Q: The target is a nucleotide pyrophosphohydrolase from Cyanobacteriota.

Target sequence: MYRTSAEMFDFSCRLIIRALKKQNKTLVESYRKTLSALAGFDYTTEIFTTVLMELSATDSKTLEWTLNNFYDLETHLDLLEEVKDLVCLTLAAQGFIPGEDFSADWTGKILVKESAYNCLEESLPTPYRSLLPKVVQVTDN

Starting minibinder: MNEEQRRALEAIREYFRQRRERIRRAREEGISNREHFLFLLDEKIASERFLKKAVEGFLPEKQVGYFKEIYSRKIRFTKRLRRALAQ

A: None of these binders has been made or assayed, so all structures and binding effects are predictions.

Q: What do Arg13Phe, Lys44Phe, Leu51Val and Arg80Lys do to the binder?

A: They make a poorer predicted binder, so the starting design remains the parent. In helix 1, Phe13 keeps the target's Leu86 and Pro125 but trades Tyr128 for Leu124. In helix 2, Phe44 lies against the target's Asp78, an awkward partner for a nonpolar ring, and Val51 touches Leu89 instead of Asp85. Lys80 in helix 3 still meets the target's Met53. No single cause stands out.

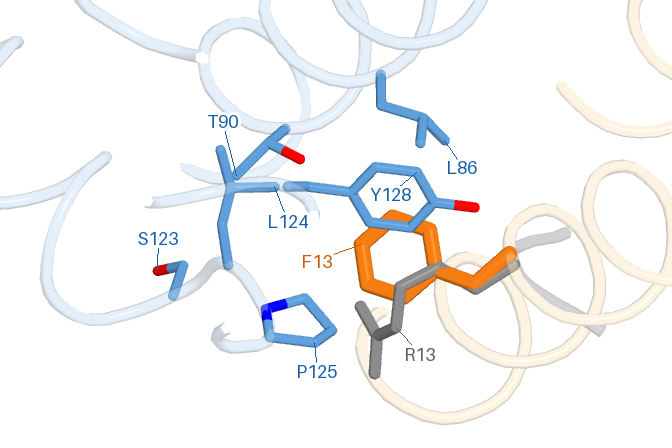
Arg13Phe near the target's Leu86, Pro125 and Tyr128, with the old side chain gray, the new one orange and target residues blue. Each close-up shows one of several predicted models, with close polar atoms joined by dashes; the description keeps to bonds found in a majority of the models.

Q: What about Arg20Val with Ile70Trp?

A: That is a large predicted loss. Arg20, in helix 1, forms a salt bridge with the target's Glu82 and a hydrogen bond to Tyr128; short, uncharged valine only grazes Glu82. In helix 3, Trp70 contacts the target's Cys88, whereas isoleucine touched Trp106. Losing the charge pair is a plausible cause.

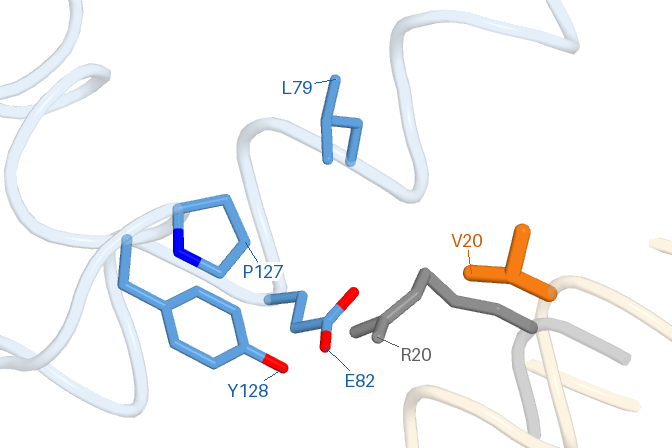
Arg20Val beside the target's Glu82 and Tyr128.

Q: And Arg20Phe with Gln63Trp?

A: This mutant is expected to be a much weaker binder. Phe20 finds no lasting contact to replace arginine's. Trp63, in helix 3, rests on the target's Ile97 and Pro98 but gives up glutamine's hydrogen bond to the Phe96 backbone. Either polar loss could matter.

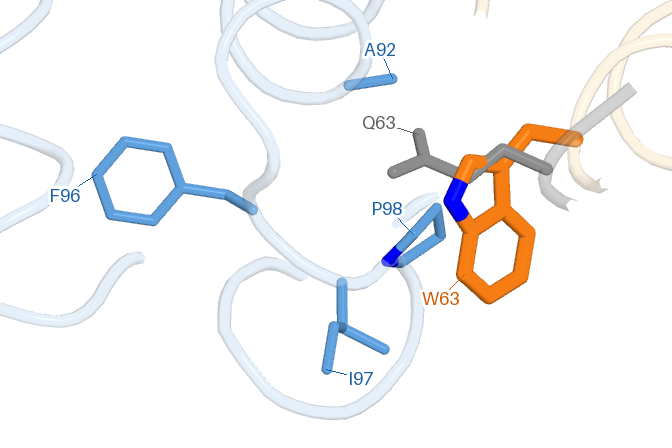
Gln63Trp near the target's Phe96, Ile97 and Pro98.

Q: How does Arg20Asn with Leu51Arg fare?

A: It is a far poorer predicted binder, with no reliable placement on the target. Asparagine lacks the reach and charge that pair Arg20 with the target's Glu82. Leu51 lies against the target's Asp85, which might seem to suit arginine, but the mutations' effects cannot be separated.

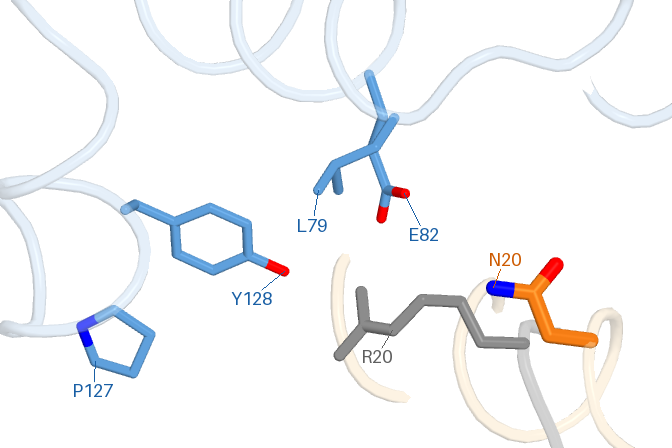
Arg20Asn with the target's Leu79, Glu82, Pro127 and Tyr128.

Q: What happens with Arg13Gln and Tyr66Phe?

A: Predicted binding hardly changes, and the parent stays. Gln13 keeps only Pro125 among arginine's target partners. Phe66, in helix 3, still covers the target's Pro98 but, lacking the hydroxyl, loses hydrogen bonds to Trp106 and the Ala104 backbone. Those bonds appear dispensable.

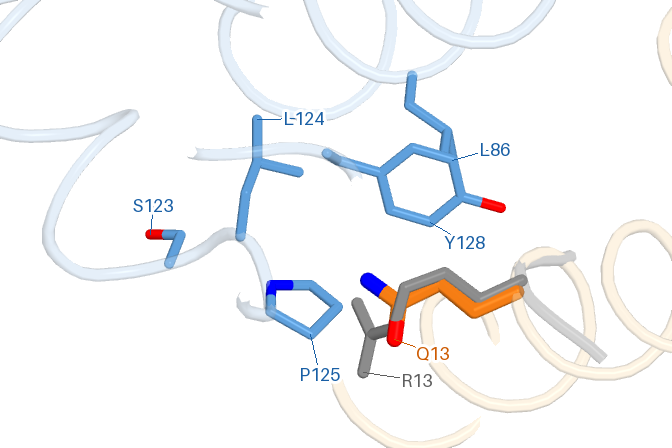
Arg13Gln near the target's Leu86, Pro125 and Tyr128.

Q: What about Pro60Ser and Phe77Pro?

A: The pair is a predicted gain and becomes the parent. Pro60, in the loop before helix 3, only brushed the target's Ala92, and serine has no regular partner. Phe77 lay on the target's Thr49 and Met53, while proline just skims Thr49. The binder's Gln63 gains a hydrogen bond to the target's Ala92 backbone, but other contacts disappear. The contacts do not explain this gain, especially as proline usually disrupts helices.

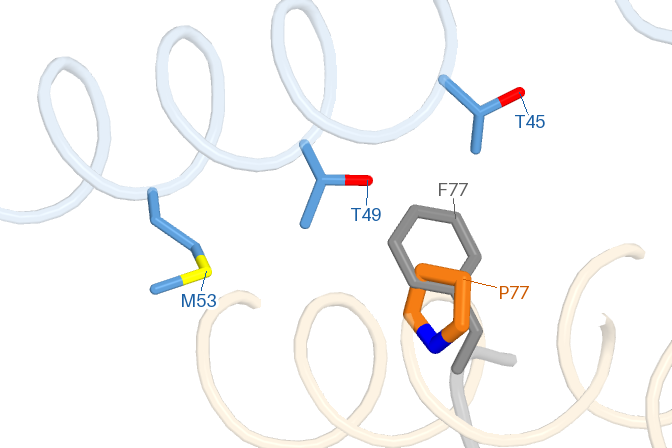
Phe77Pro beside the target's Thr49 and Met53.

Q: On that parent, what do Arg13Phe, Leu59Ala, Tyr66Arg and Ile70Val do?

A: They leave predicted binding about level. Phe13 again lies on the target's Leu86, Leu124 and Pro125. Ala59, in the loop, loses leucine's contact with the target's Ala92 and Ala93. Arg66 only grazes the target's Pro98, while Val70 picks up Trp106. These positions seem tolerant, though gains and losses may cancel.

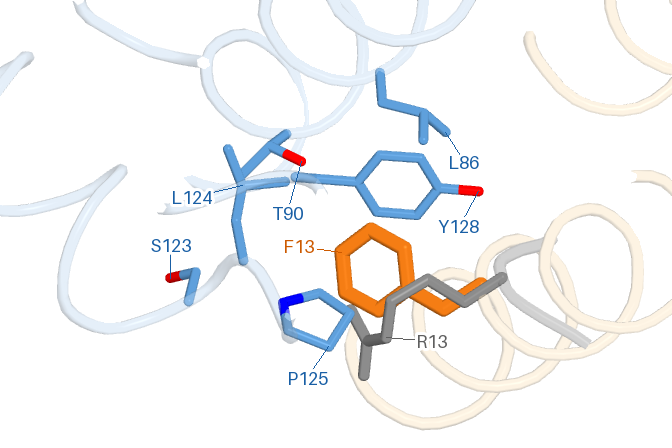
Arg13Phe with the target's Leu86, Leu124 and Pro125.

Q: And Arg34Tyr with Tyr71Lys?

A: The predicted loss is large, and the complex has no dependable arrangement. In the parent, Arg34 of helix 2 pairs with the target's Glu64 and leans on Leu67; tyrosine cannot supply that charge. The binder's Tyr71, in helix 3, only brushes the target's Asp85 and Leu89, though it might also support the fold.

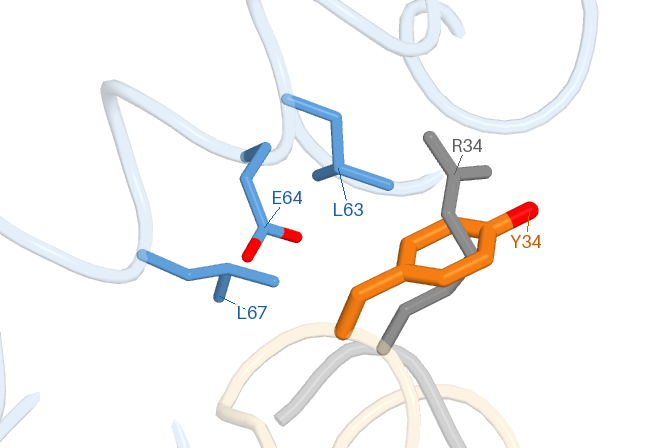
Arg34Tyr near the target's Leu63, Glu64 and Leu67.

Q: What comes of Leu40Ser and Pro77Gly?

A: This is about as good a predicted binder as the parent, which is kept. Ser40, in helix 2, gives up leucine's packing against the target's Glu74 and Asp78, and Gly77 loses a faint touch on Thr49. Neither contact looks essential.

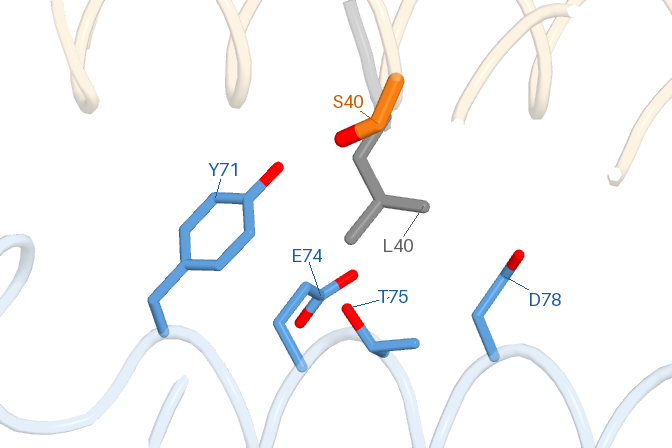
Leu40Ser beside the target's Glu74 and Asp78.

Q: What about Arg20Met, Arg34Pro, Phe37Glu and Lys74Asn together?

A: The mutant is expected to be a far weaker binder, and its position is uncertain. It removes the charges that pair with the target's Glu82 and Glu64, along with helix 3's Lys74, which bridges to Glu81 and Asp85. Proline may distort helix 2, and Glu37 puts an acid where phenylalanine met the target's Leu52, Leu67 and Glu74. Repulsion from this acidic surface could contribute.

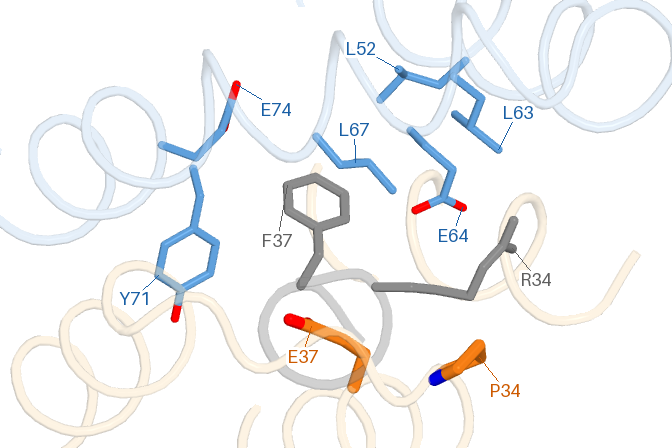
Phe37Glu and Arg34Pro, laid onto the parent's pose, near the target's Glu64, Leu67 and Glu74.

Q: How about Leu9His, Phe16Gly, Arg27Trp and Phe67Met?

A: These bring a large predicted loss, with no trustworthy pose. In the parent's helix 1, Leu9 contacts the target's Leu89 and Thr90, Phe16 lies on Glu82, and Arg27 touches Tyr71 and pairs with Asp72. Phe67, in helix 3, covers the target's Cys88, Leu89 and Ala92. Poorer nonpolar packing or a helix loosened by glycine could be responsible.

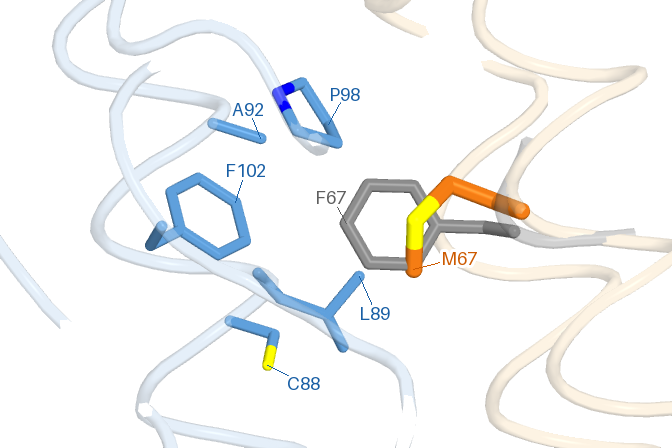
Phe67Met, laid onto the parent's pose, near the target's Cys88, Leu89 and Ala92.

Q: What do Asn33Phe and Leu59Ile do?

A: There is no real predicted change. In helix 2, Phe33 loses asparagine's hydrogen bond to the target's Asn68 but spreads across Leu67, Asn68 and Tyr71, perhaps an even trade. Ile59 keeps the target's Ala92 and lets go of Ala93.

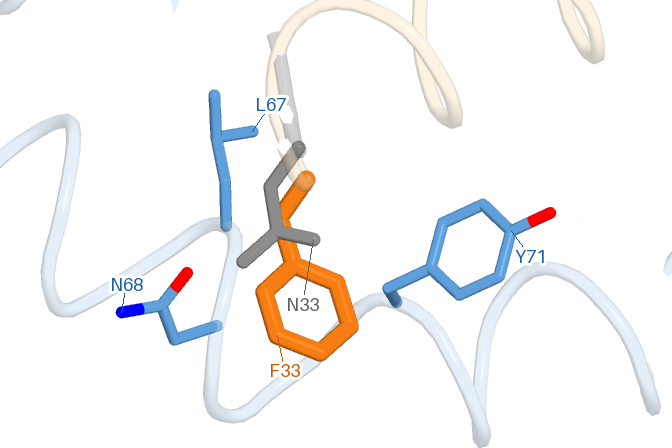
Asn33Phe beside the target's Leu67, Asn68 and Tyr71.

Q: And Phe37Pro, Arg73Tyr, Lys74Ile and Ala84Glu?

A: The result is a much poorer predicted binder that sits differently on the target. Pro37 retains only the target's Leu67. In helix 3, Tyr73 reaches the target's Trp106 where arginine had no partner, Ile74 trades lysine's salt bridges for packing on Lys84 and Ile110, and Glu84 skims Ser60 instead of Met53 and Ser56. The new packing may not make up for lost charge pairs and a strained helix 2.

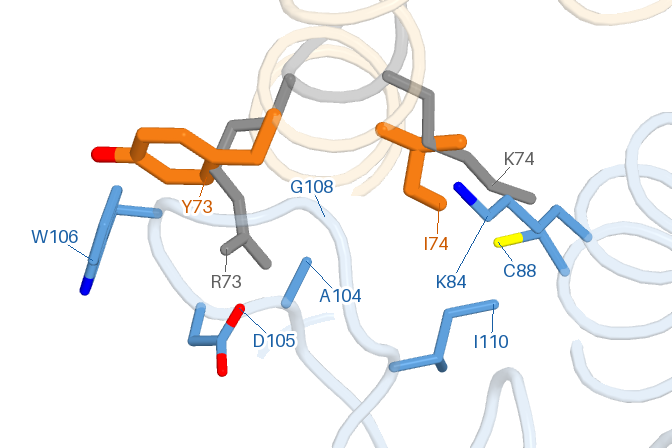
Lys74Ile and Arg73Tyr near the target's Lys84, Trp106 and Ile110, with the old binder laid onto the new pose.

Q: What about Phe58Ile with Arg80Met?

A: The mutant is expected to bind about as well as the parent. In the loop, the smaller Ile58 keeps the target's Ala93 but loses Leu89. Met80 touches the target's Met53 as arginine did, suggesting that this contact needs no charge.

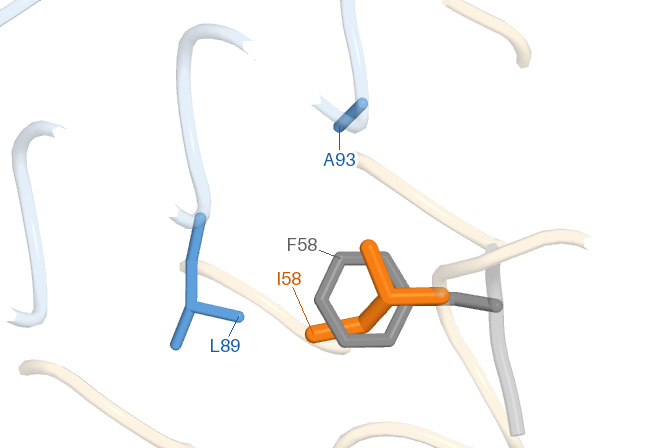
Phe58Ile beside the target's Leu89 and Ala93.

Q: How do Arg27Phe, Arg34Ile, Leu59Ala and Arg73His fare?

A: They give a large predicted loss. Phe27 and Ile34 still contact the target's Tyr71 and Leu67, respectively, but the salt bridges to Asp72 and Glu64 vanish. Ala59 loses its contacts, as it did in an earlier neutral mutant, and position 73 has none before or after. The missing charge pairs are the likelier explanation.

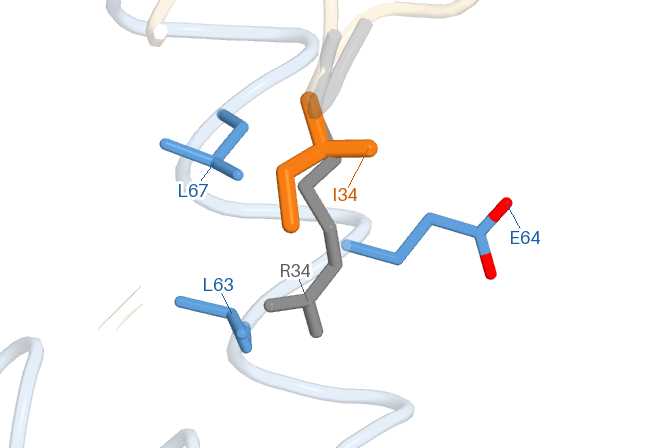
Arg34Ile near the target's Glu64 and Leu67.

Q: And Arg27Gln with Phe37Ile?

A: Predicted binding is essentially unchanged. Gln27 loses the bridge to the target's Asp72 and only brushes Tyr71 and Thr75. Ile37 keeps the target's Leu67 and Glu74, exchanging Leu52 for Tyr71. The Asp72 bridge thus seems optional, which points more toward Arg34 in the previous mutant.

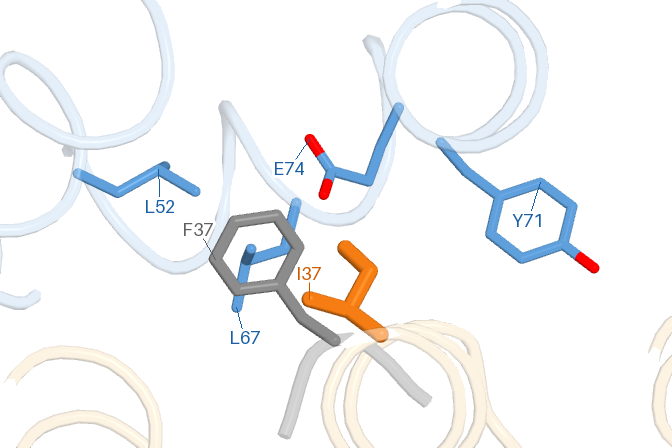
Phe37Ile among the target's Leu52, Leu67, Tyr71 and Glu74.

Q: What happens with Leu40Ile and Lys44Val?

A: This is expected to be a much weaker binder. Ile40 only grazes the target's Thr75 and Asp78, and Val44 cannot form the salt bridge that Lys44 makes with Asp78 in this parent. Since serine was tolerated at 40, the lysine is the stronger suspect, though two beta-branched residues might also unsettle helix 2.

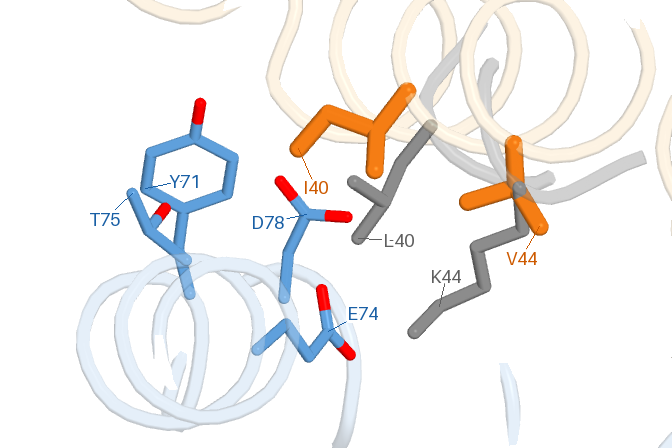
Leu40Ile and Lys44Val near the target's Glu74, Thr75 and Asp78.

Q: What about Gln5Asn, Phe37Lys, Lys62Arg and Tyr66Trp?

A: This mutant is a better predicted binder and replaces the parent. In helix 1, Asn5 hydrogen-bonds to the backbone of the target's Ala93, which glutamine only brushed. Lys37 gives up the target's Leu52, keeps Leu67 and adds a salt bridge to Glu74. In the loop, Arg62 lies on the target's Ile97 and pairs with Glu100, where lysine had no lasting partner. The larger Trp66 extends from the target's Pro98 to Cys88 and Phe102. Each looks chemically suitable, but none can be credited alone.

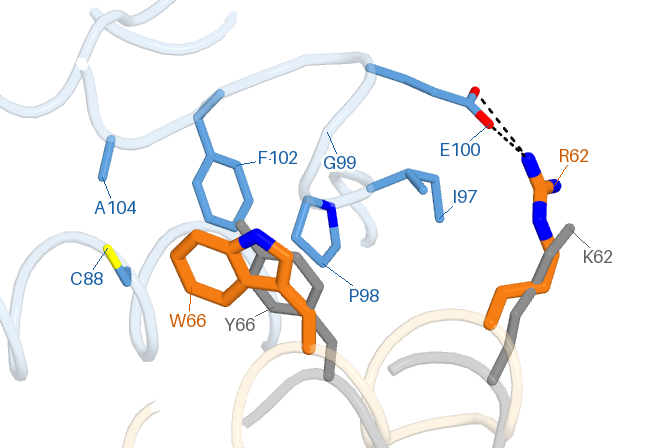
Tyr66Trp and Lys62Arg near the target's Cys88, Ile97, Pro98, Glu100 and Phe102.

Q: Which design is best overall?

A: That mutant, a better predicted binder than the start, with a confidently modelled interface. It carries Gln5Asn, Phe37Lys, Pro60Ser, Lys62Arg, Tyr66Trp and Phe77Pro.

Its sequence: MNEENRRALEAIREYFRQRRERIRRAREEGISNREHKLFLLDEKIASERFLKKAVEGFLSERQVGWFKEIYSRKIRPTKRLRRALAQ

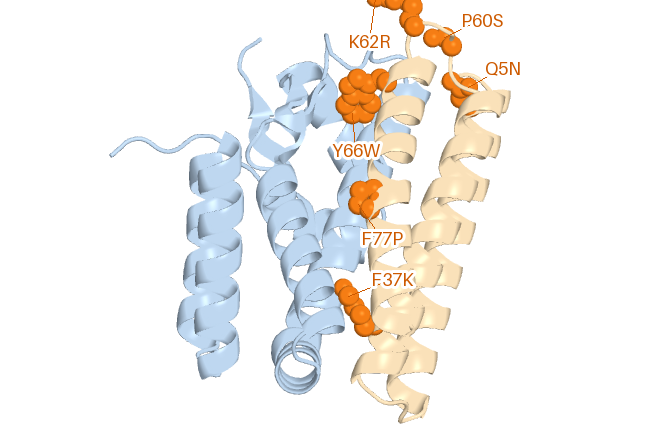
The final complex, with the target pale blue, the binder pale orange and side chains that differ from the start as orange spheres.

Q: What does this target want from a binder?

A: The predictions favor long, positive side chains facing its acidic surface. The binder's Arg19 and Arg20 pair with the target's Asp78 and Glu82, Lys37 with Glu74, Arg62 with Glu100, and Lys74 with Glu81 and Asp85. Every mutant replacing Arg20, Arg34, Lys44 or Lys74 is a predicted loss, although each carries other mutations, and Arg34 and Lys44 lack salt bridges in the final model.

They also favor nonpolar cover for the target's Cys88, Leu89, Ala92, Pro98 and Phe102, supplied mainly by the binder's Trp66 and Phe67, with Ile12 and Leu51 alongside. Nearby, the binder's polar Asn5 and Gln63 hydrogen-bond to the target backbone, while Leu81 and Leu85 meet the target's Met53 and Leu63, respectively.

Binder positions 13, 33, 58, 59, 77 and 80 appear more forgiving. The predictions argue against stripping positive charge from the key sites, placing an acid opposite the target's Glu74, or putting proline in helix 2.